Client: The target is a PEP-CTERM sorting domain-containing protein from Nostocales.

Target sequence: MISRSYTLGLASVAITLISFGLDTAKANAQTNYEFSATYDTVVTIDPSFRPDIGITRATITGENADAPYGLSKFLSNTYGQFDPTTNISYFNADASAFGLENQPLLSDRYYGGSNELYGTANDQAKFDFVNGTVNGAGTITLTGGEGLFKDAVGNITFTQNDRLTSTDLTAPFKGKAVLKFSVQTPKAVPEPNATAGVIGMGFVGLSFLLGKYSRKLKFRR

Starting minibinder: SKEEVKIMKERLKVVYKTFGTKGLLYILRRFLEYIKKNKDDPEQNKQVAKVIKKVAKKVKKESKDKDDRADAEEIIKKTEQYQKDN

Backbone model:
């Protein structure tokens, strides 16, 4: 039975290919993006949220036209609490960090083009009223993204150095932030040109007719 | 030290300008808690307690908000208790 031996050989090859394909199709590997950008920042502090316990709302905008991946802008939203005994403010997207329940979770957005990143900030800053400076550092935990960064996880770490414009902290103040991005996305399994939908198989040997048109479109990506 | 009391006074001015009376009362409570806990410099703590009481008395006298006046009165009483105990 020569054809049965040949058929068994093909079945063994098919099983091996399926096993490799399944491992590849799981897409357990991730794509890593490591990059930095320095943004020009504006900080606005709203003291009216809960001044009785020193809790504020804070926003930071950032701009860098040349930021990698088109992430030329960001908006960061946090609750803040000032400790007057140390001159340190603590900032968190989640008000429960300051003992307040049932408040909306706030967020960060990094954007400006087709790619976006979303996250939640946890940071602190030291105010120096003698020298008129604010120096901060923290982490943004990534919660998703758009474009290249769809389904992103990871973090951003940053330092920020600001100059106070007055002793009235409701006046916006400007600075610079150095952001270090560590982004992971699920690795997309490349779609086979002749085998778009391999399981449903829009392809056949030399007659990959269903895949021919799709392959041309896929190659432009 | 005298320098730390000066720094406290400057912080109180910034807090009042930014956060108003409620923020000021919050800061006074935080400083009172601080001097109760940290006894490394008792002479400085005596001066800080005097500043806390002076500012709280001004809030009690001048604030148009009855809850703020009541909060200031409580701070005065707690600071006077601290002064008796130390």
């Amino acid at each position: 039975m020569i054809s049965r031996s040949y058929t068994l050989g093909l079945a063994s090859v098919a099983i091996t290919l399926i096993s490799f394909g399944l491992d590849t199709a799981k897409a357990n590997a991730q794509t890593n993006y490591e990059f930095s950008a320095t943004y020009d920042t504006v900080v606005t502090i709203d003291p009216s949220f809960r001044p009785d316990i020193g809790i504020t709302r804070a926003t930071i905008t950032g701009e860098n036209a040349d930021a990698p991946y088109g992430l030329s802008k960001f908006l960061s939203n946090t609750y803040g609490q000032f400790d007057p005994t140390t001159n340190i403010s603590y900032f968190n997207a989640d008000a429960s960090a300051f003992g307040l329940e049932n408040q909306p979770l706030l967020s960060d957005r990094y954007y400006g083009g087709s790619n976006e990143l979303y996250g939640t900030a946890n940071d602190q800053a030291k105010f120096d009223f003698v020298n008129g400076t604010v120096n901060g550092a923290g982490t943004i935990t990534l919660t998703g993204g758009e474009g290249l960064f769809k389904d992103a996880v990871g973090n951003i770490t940053f330092t920020q150095n600001d100059r106070l414009t007055s002793t009235d902290l409701t006046a916006p103040f400007k600075g610079k932030a150095v952001l270090k991005f560590s982004v992971q996305t699920p690795k997309a399994v490349p779609e086979p040109n002749a085998t778009a939908g391999v399981i449903g198989m829009g392809f056949v040997g030399l007659s990959f007719l269903l895949g021919k048109y799709s392959r041309k479109l896929k190659f432009r990506r | 030290s005298k320098e730390e009391v000066k720094i406290m006074k400057e912080r109180l001015k910034v807090v009042y300008k930014t956060f108003g009376t409620k923020g000021l009362l919050y800061i006074l409570r935080r400083f009172l808690e601080y001097i109760k806990k940290n006894k490394d410099d008792p002479e400085q703590n005596k001066q800080v307690a005097k500043v806390i009481k002076k500012v709280a008395k001004k809030v009690k006298k001048e604030s148009k908000d009855k809850d703020d006046r009541a909060d200031a009165e409580e701070i005065i009483k707690k600071t006077e208790q601290y002064q008796k105990d130390n």

Consultant: All structures and binding effects here are predictions from modelled interfaces, not measurements.

Client: Binder Lys17, on helix 1, rests against target Asp168. Would K17Y disrupt binding?

Consultant: Yes, predicted binding is weaker, so the starting design remains the current lead. The variant has no reliable placement on the target, which leaves the cause unclear.

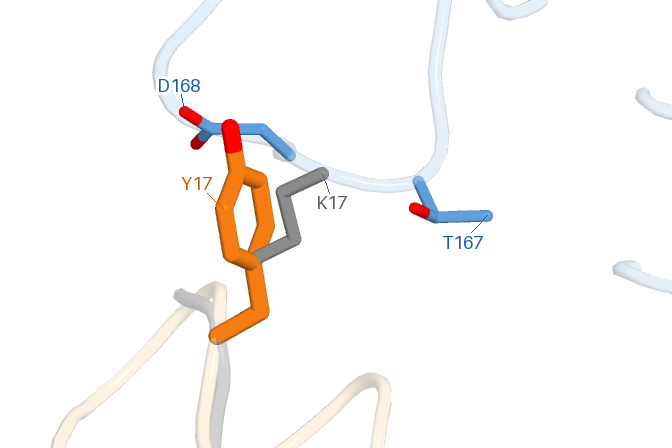
K17Y overlaid on the earlier design's pose near target Thr167 and Asp168, with the old side chain gray, the new one orange and target residues blue. Throughout, dashed lines are the polar contacts of just the one model drawn; the text counts only contacts that most of the models share.

Client: Binder Lys22, on helix 2, touches target Pro51. Does K22R make the association less stable?

Consultant: Yes, it is predicted to be less stable, and Lys22 stays. Arginine keeps the positive charge, but the modelled complex is too uncertain to explain the drop.

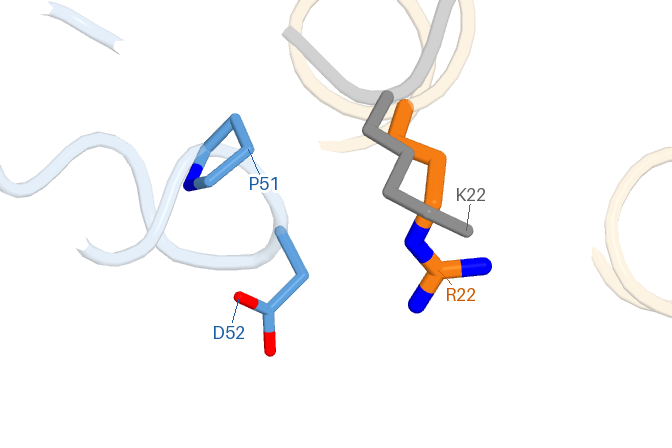
K22R beside target Pro51 and Asp52.

Client: Binder Arg11, on helix 1, hydrogen-bonds to the target's Pro84 backbone and to Asn87, which it also lies against. Is binding preserved, improved or reduced following R11T?

Consultant: Improved, in the prediction, making this the current lead. Thr11 keeps a hydrogen bond to Asn87 and nestles against target Phe82, Pro84 and Phe129, while binder Phe19 gains contact with target Pro51. A compact side chain with both a methyl and a hydroxyl probably suits this largely nonpolar spot with its polar edge.

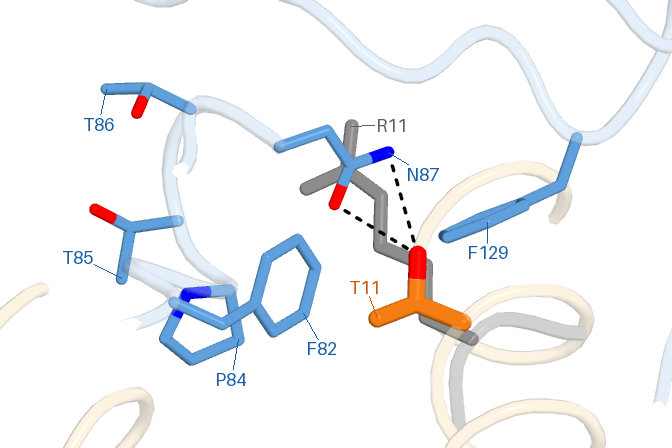
R11T among target Phe82, Pro84, Asn87 and Phe129.

Client: Binder Asp41 sits in a loop with no lasting target contact. How should D41E rank against the current lead?

Consultant: Level in predicted binding, so it is not carried forward. Glutamate finds no steady partner either, and a longer side chain of the same charge seems to matter little here.

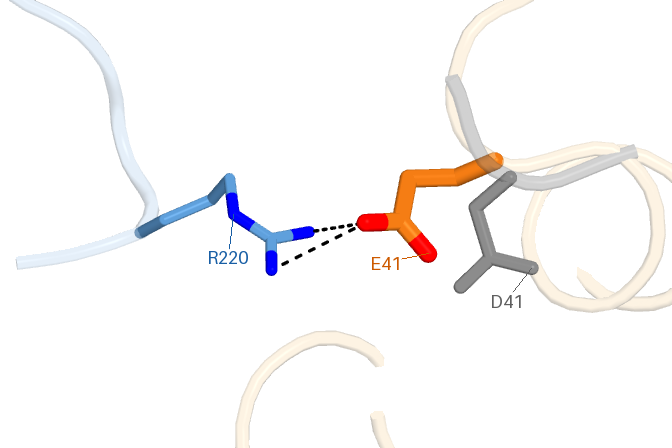
D41E with target Arg220.

Client: Binder Phe19, on helix 1, lies against target Pro47, Pro51, Gly54 and Thr56. Would F19W disrupt binding?

Consultant: Yes, predicted binding falls sharply, and the current lead stands. No dependable bound arrangement emerges. Tryptophan's double ring may be too bulky for this patch, though there are no contacts to confirm that.

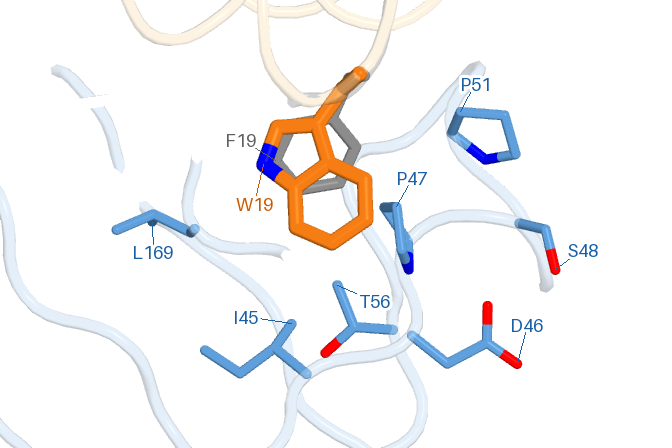
F19W overlaid on the earlier design's pose near target Pro47, Pro51, Thr56 and Leu169.

Client: Binder Glu10, on helix 1, has no consistent partner on the target. Does E10L make the association less stable?

Consultant: No, the modelled association becomes more stable, and E10L joins R11T in the current lead. Leu10 meets target Phe129 and Val130. It likely helps by covering hydrophobic surface that a charged glutamate is poorly suited to bury.

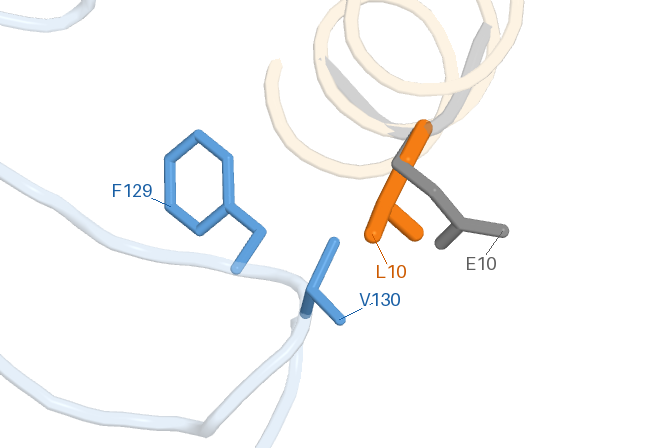
E10L beside target Phe129 and Val130.

Client: Binder Phe19 still contacts target Pro47, Pro51, Gly54 and Thr56. Is binding preserved, improved or reduced following F19M?

Consultant: Predicted binding is greatly improved, so the current lead takes on F19M. Met19 keeps Pro51, Gly54 and Thr56 but not Pro47. Binder Thr18 also loses target Pro47, and binder Ile27 loses target Phe82, so added contacts cannot explain the gain. Given the tryptophan result, a slim, flexible chain may fit here better than a rigid ring.

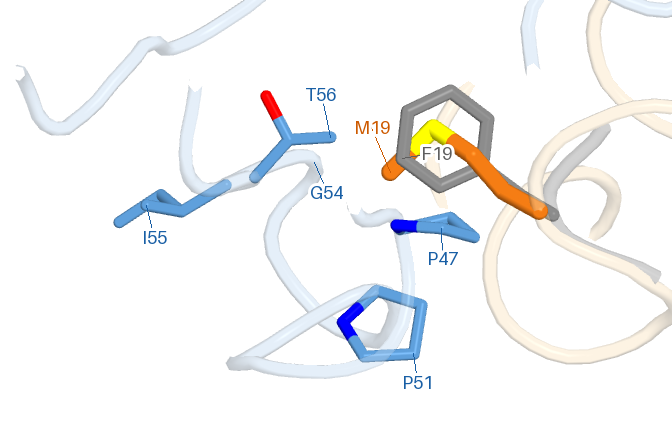
F19M among target Pro47, Pro51, Gly54 and Thr56.

Client: Binder Lys22 now touches target Pro51 and Asp52. Where does K22E rank against the current lead?

Consultant: About level in computed binding, and lysine is retained. Glu22 touches the same residues. Since reversing the charge beside Asp52 changes so little, charge pairing probably contributes little at this position.

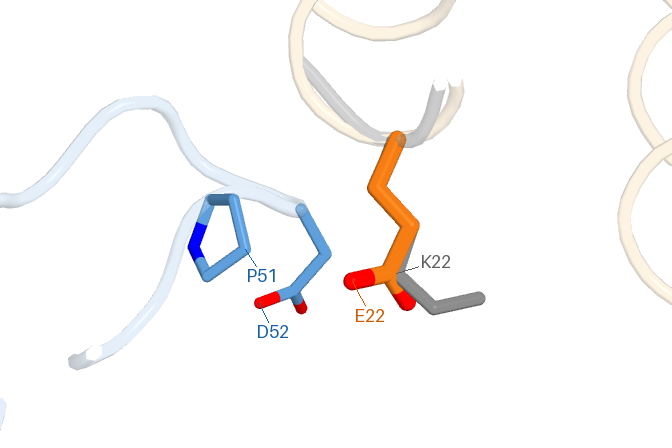
K22E beside target Pro51 and Asp52.

Client: Binder Ile7, on helix 1, only grazes target Asn87 and Val130. Would I7Y disrupt binding?

Consultant: No, predicted binding looks undisturbed, and the current lead keeps Ile7. Tyrosine settles against Val130, but this contact may be too peripheral to add much.

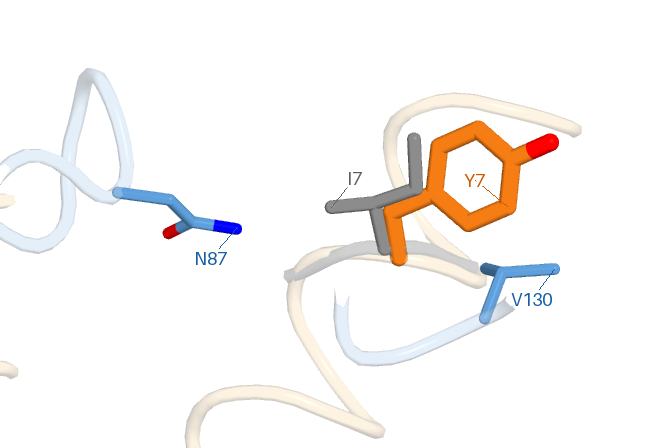
I7Y near target Asn87 and Val130.

Client: Binder Thr11 contacts target Phe82, Pro84 and Phe129 and hydrogen-bonds to Asn87. Does T11V make the association less stable?

Consultant: Yes, far less stable in the prediction, so Thr11 stays. Valine keeps both phenylalanines but loses Pro84 and the Asn87 bond, and binder Tyr26 loses target Asp52. Valine is nearly threonine's shape, with a methyl in place of the hydroxyl, which suggests the hydrogen bond matters. Arginine also bonds to Asn87, so threonine's advantage is likely that bond combined with a close fit.

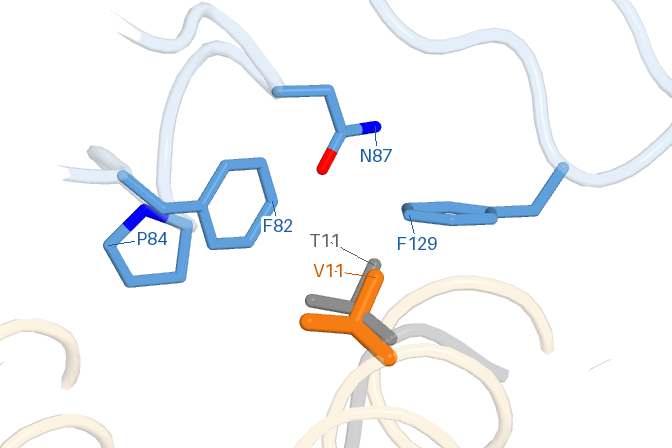
T11V among target Phe82, Pro84, Asn87 and Phe129.

Client: Binder Gly23, on helix 2, just brushes target Pro51. Is binding preserved, improved or reduced following G23Q?

Consultant: Predicted binding is heavily reduced, and glycine remains. Gln23 reaches target Pro51 and Gly54, and binder Thr18 and Met19 pick up contacts. However, binder Thr11, Val14 and Val15 lose target Pro84, Thr167 and Phe82, respectively. The added side chain may act as a wedge, shifting helix 1 out of its preferred seat.

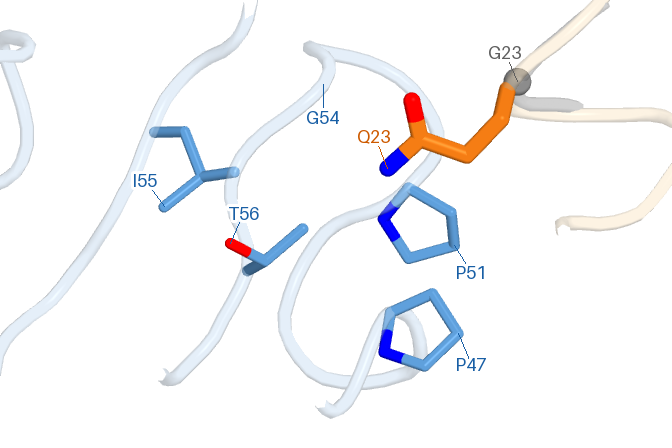
G23Q near target Pro47, Pro51, Gly54 and Thr56.

Client: Binder Arg30, on helix 2, forms a salt bridge with target Asp83 and leans on Pro84. How should R30K rank against the current lead?

Consultant: Level with it in modelled binding, so Arg30 is kept. Lysine holds on to Pro84 without the salt bridge, suggesting that the bridge is not essential.

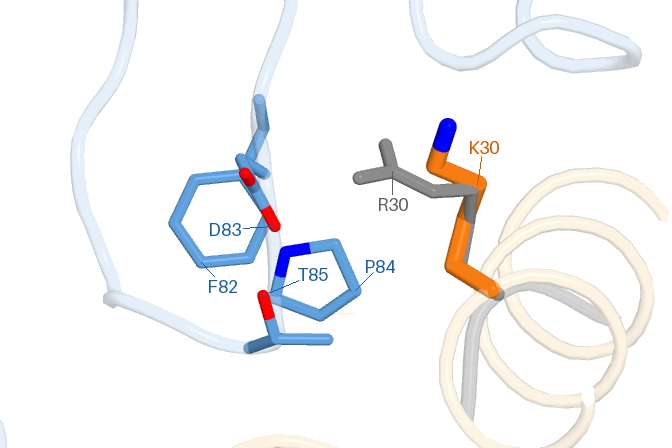
R30K beside target Asp83 and Pro84.

Client: In the current lead, binder Lys17 hydrogen-bonds to target Thr167 and touches both it and Asp168. Would K17Y disrupt binding in this setting?

Consultant: Yes, the predicted disruption is severe, and the replacement is dropped. Tyr17 touches Asp168 but loses Thr167 altogether. Tyrosine fares poorly in both backgrounds, perhaps because its stiff ring cannot follow this polar target loop as flexible, positively charged lysine can.

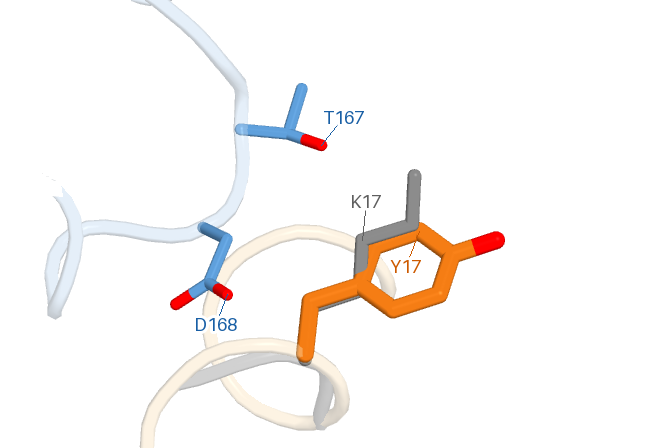
K17Y beside target Thr167 and Asp168.

Client: Binder Lys22 still rests on target Pro51 and Asp52. Does K22R make the current lead's association less stable?

Consultant: No, expected stability is about the same, and Lys22 stays. Arginine keeps both contacts. The same replacement ranks lower in the starting design, so its effect appears to depend on the surrounding interface, though the contacts do not show how.

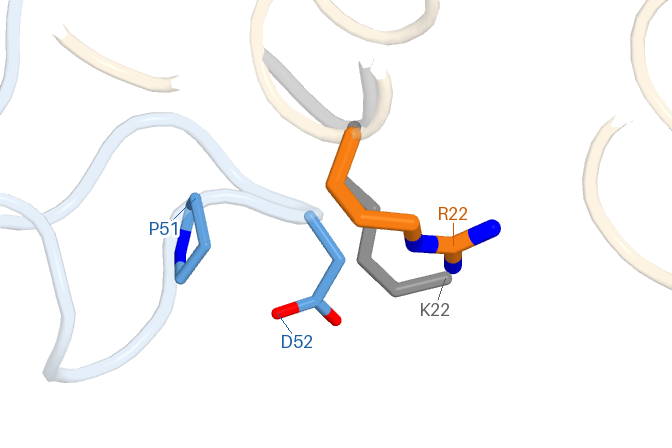
K22R with target Pro51 and Asp52.

Client: Binder Ile27, on helix 2, sits against target Pro84. Is binding preserved, improved or reduced following I27A?

Consultant: Improved, by prediction, and I27A enters the current lead. Alanine still touches Pro84, while binder Met19 gains target Phe82 and binder Tyr26 gains Pro84. Trimming the branched side chain plausibly lets its neighbours settle closer to the target.

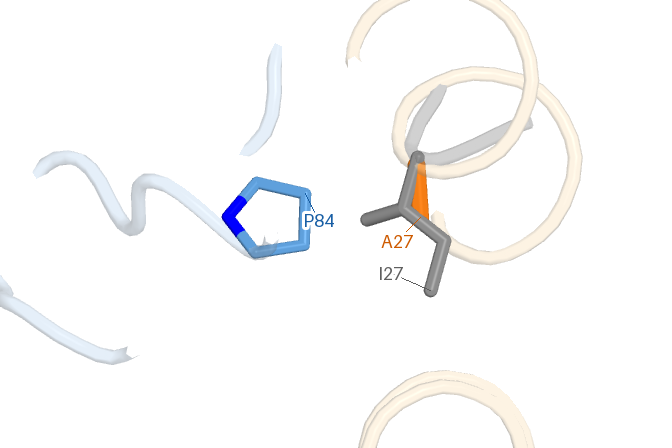
I27A beside target Pro84.

Client: Binder Asn38, in a loop, makes no persistent target contact. How does N38Y rank against the current lead?

Consultant: Level in predicted binding, so it is not adopted. Tyr38 meets target Arg4, binder Glu4 meets target Met1 and Ile2, and binder Met8 also meets Ile2. These contacts all involve the target's N-terminal end, which may be too mobile to offer much grip.

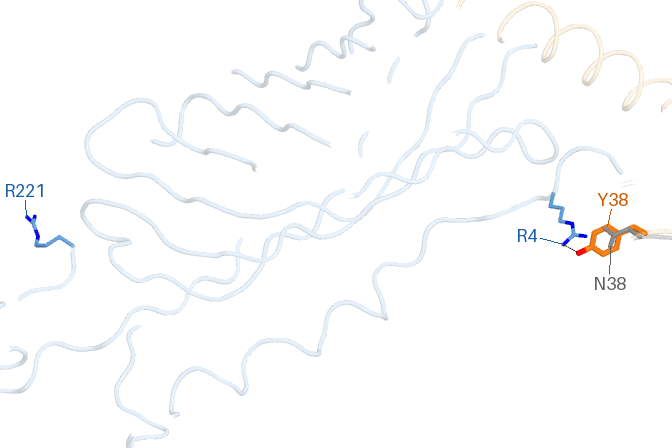
N38Y with target Arg4 and Arg221.

Client: Which variant ranks best overall?

Consultant: The one carrying E10L+R11T+F19M+I27A. Its predicted binding is far better than the starting design's, and its interface is modelled with confidence.

Final sequence: SKEEVKIMKLTLKVVYKTMGTKGLLYALRRFLEYIKKNKDDPEQNKQVAKVIKKVAKKVKKESKDKDDRADAEEIIKKTEQYQKDN

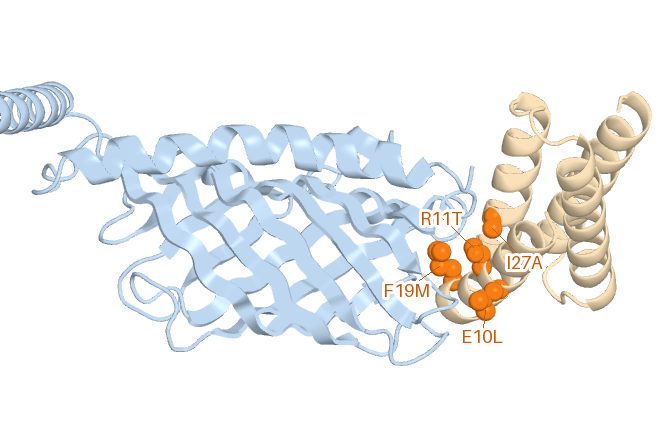
The whole final complex, with the target pale blue, the binder pale orange and the side chains of E10L+R11T+F19M+I27A as orange spheres.

Client: What does this target want from a binder?

Consultant: The predictions favor two helices fitted closely to mostly nonpolar surface. On binder helix 1, that means a hydrophobic leucine at position 10 for target Phe129 and Val130, and a small, hydroxyl-bearing threonine at 11 that fits by target Phe82 while bonding to Asn87. Position 17 prefers lysine beside target Thr167 and Asp168, and position 19 prefers flexible methionine against target Pro51, Gly54, Thr56 and Phe82.

On helix 2, they favor keeping positions 23 and 27 small, with glycine and alanine. Binder Tyr26 and Arg29 hydrogen-bond to the target backbone at Phe82 and Asp52, respectively, and binder Phe31 and Tyr34 cover target Thr85, although no variant tests these residues.

The predictions argue against bulky rings at binder positions 17 and 19, removing the hydroxyl at 11, and a long side chain at 23. Replacements at 7, 30, 38 and 41 make little difference, as do those at 22 in the improved background. Extra contacts alone do not ensure better predicted binding, so each side chain is best judged together with its effect on its neighbours.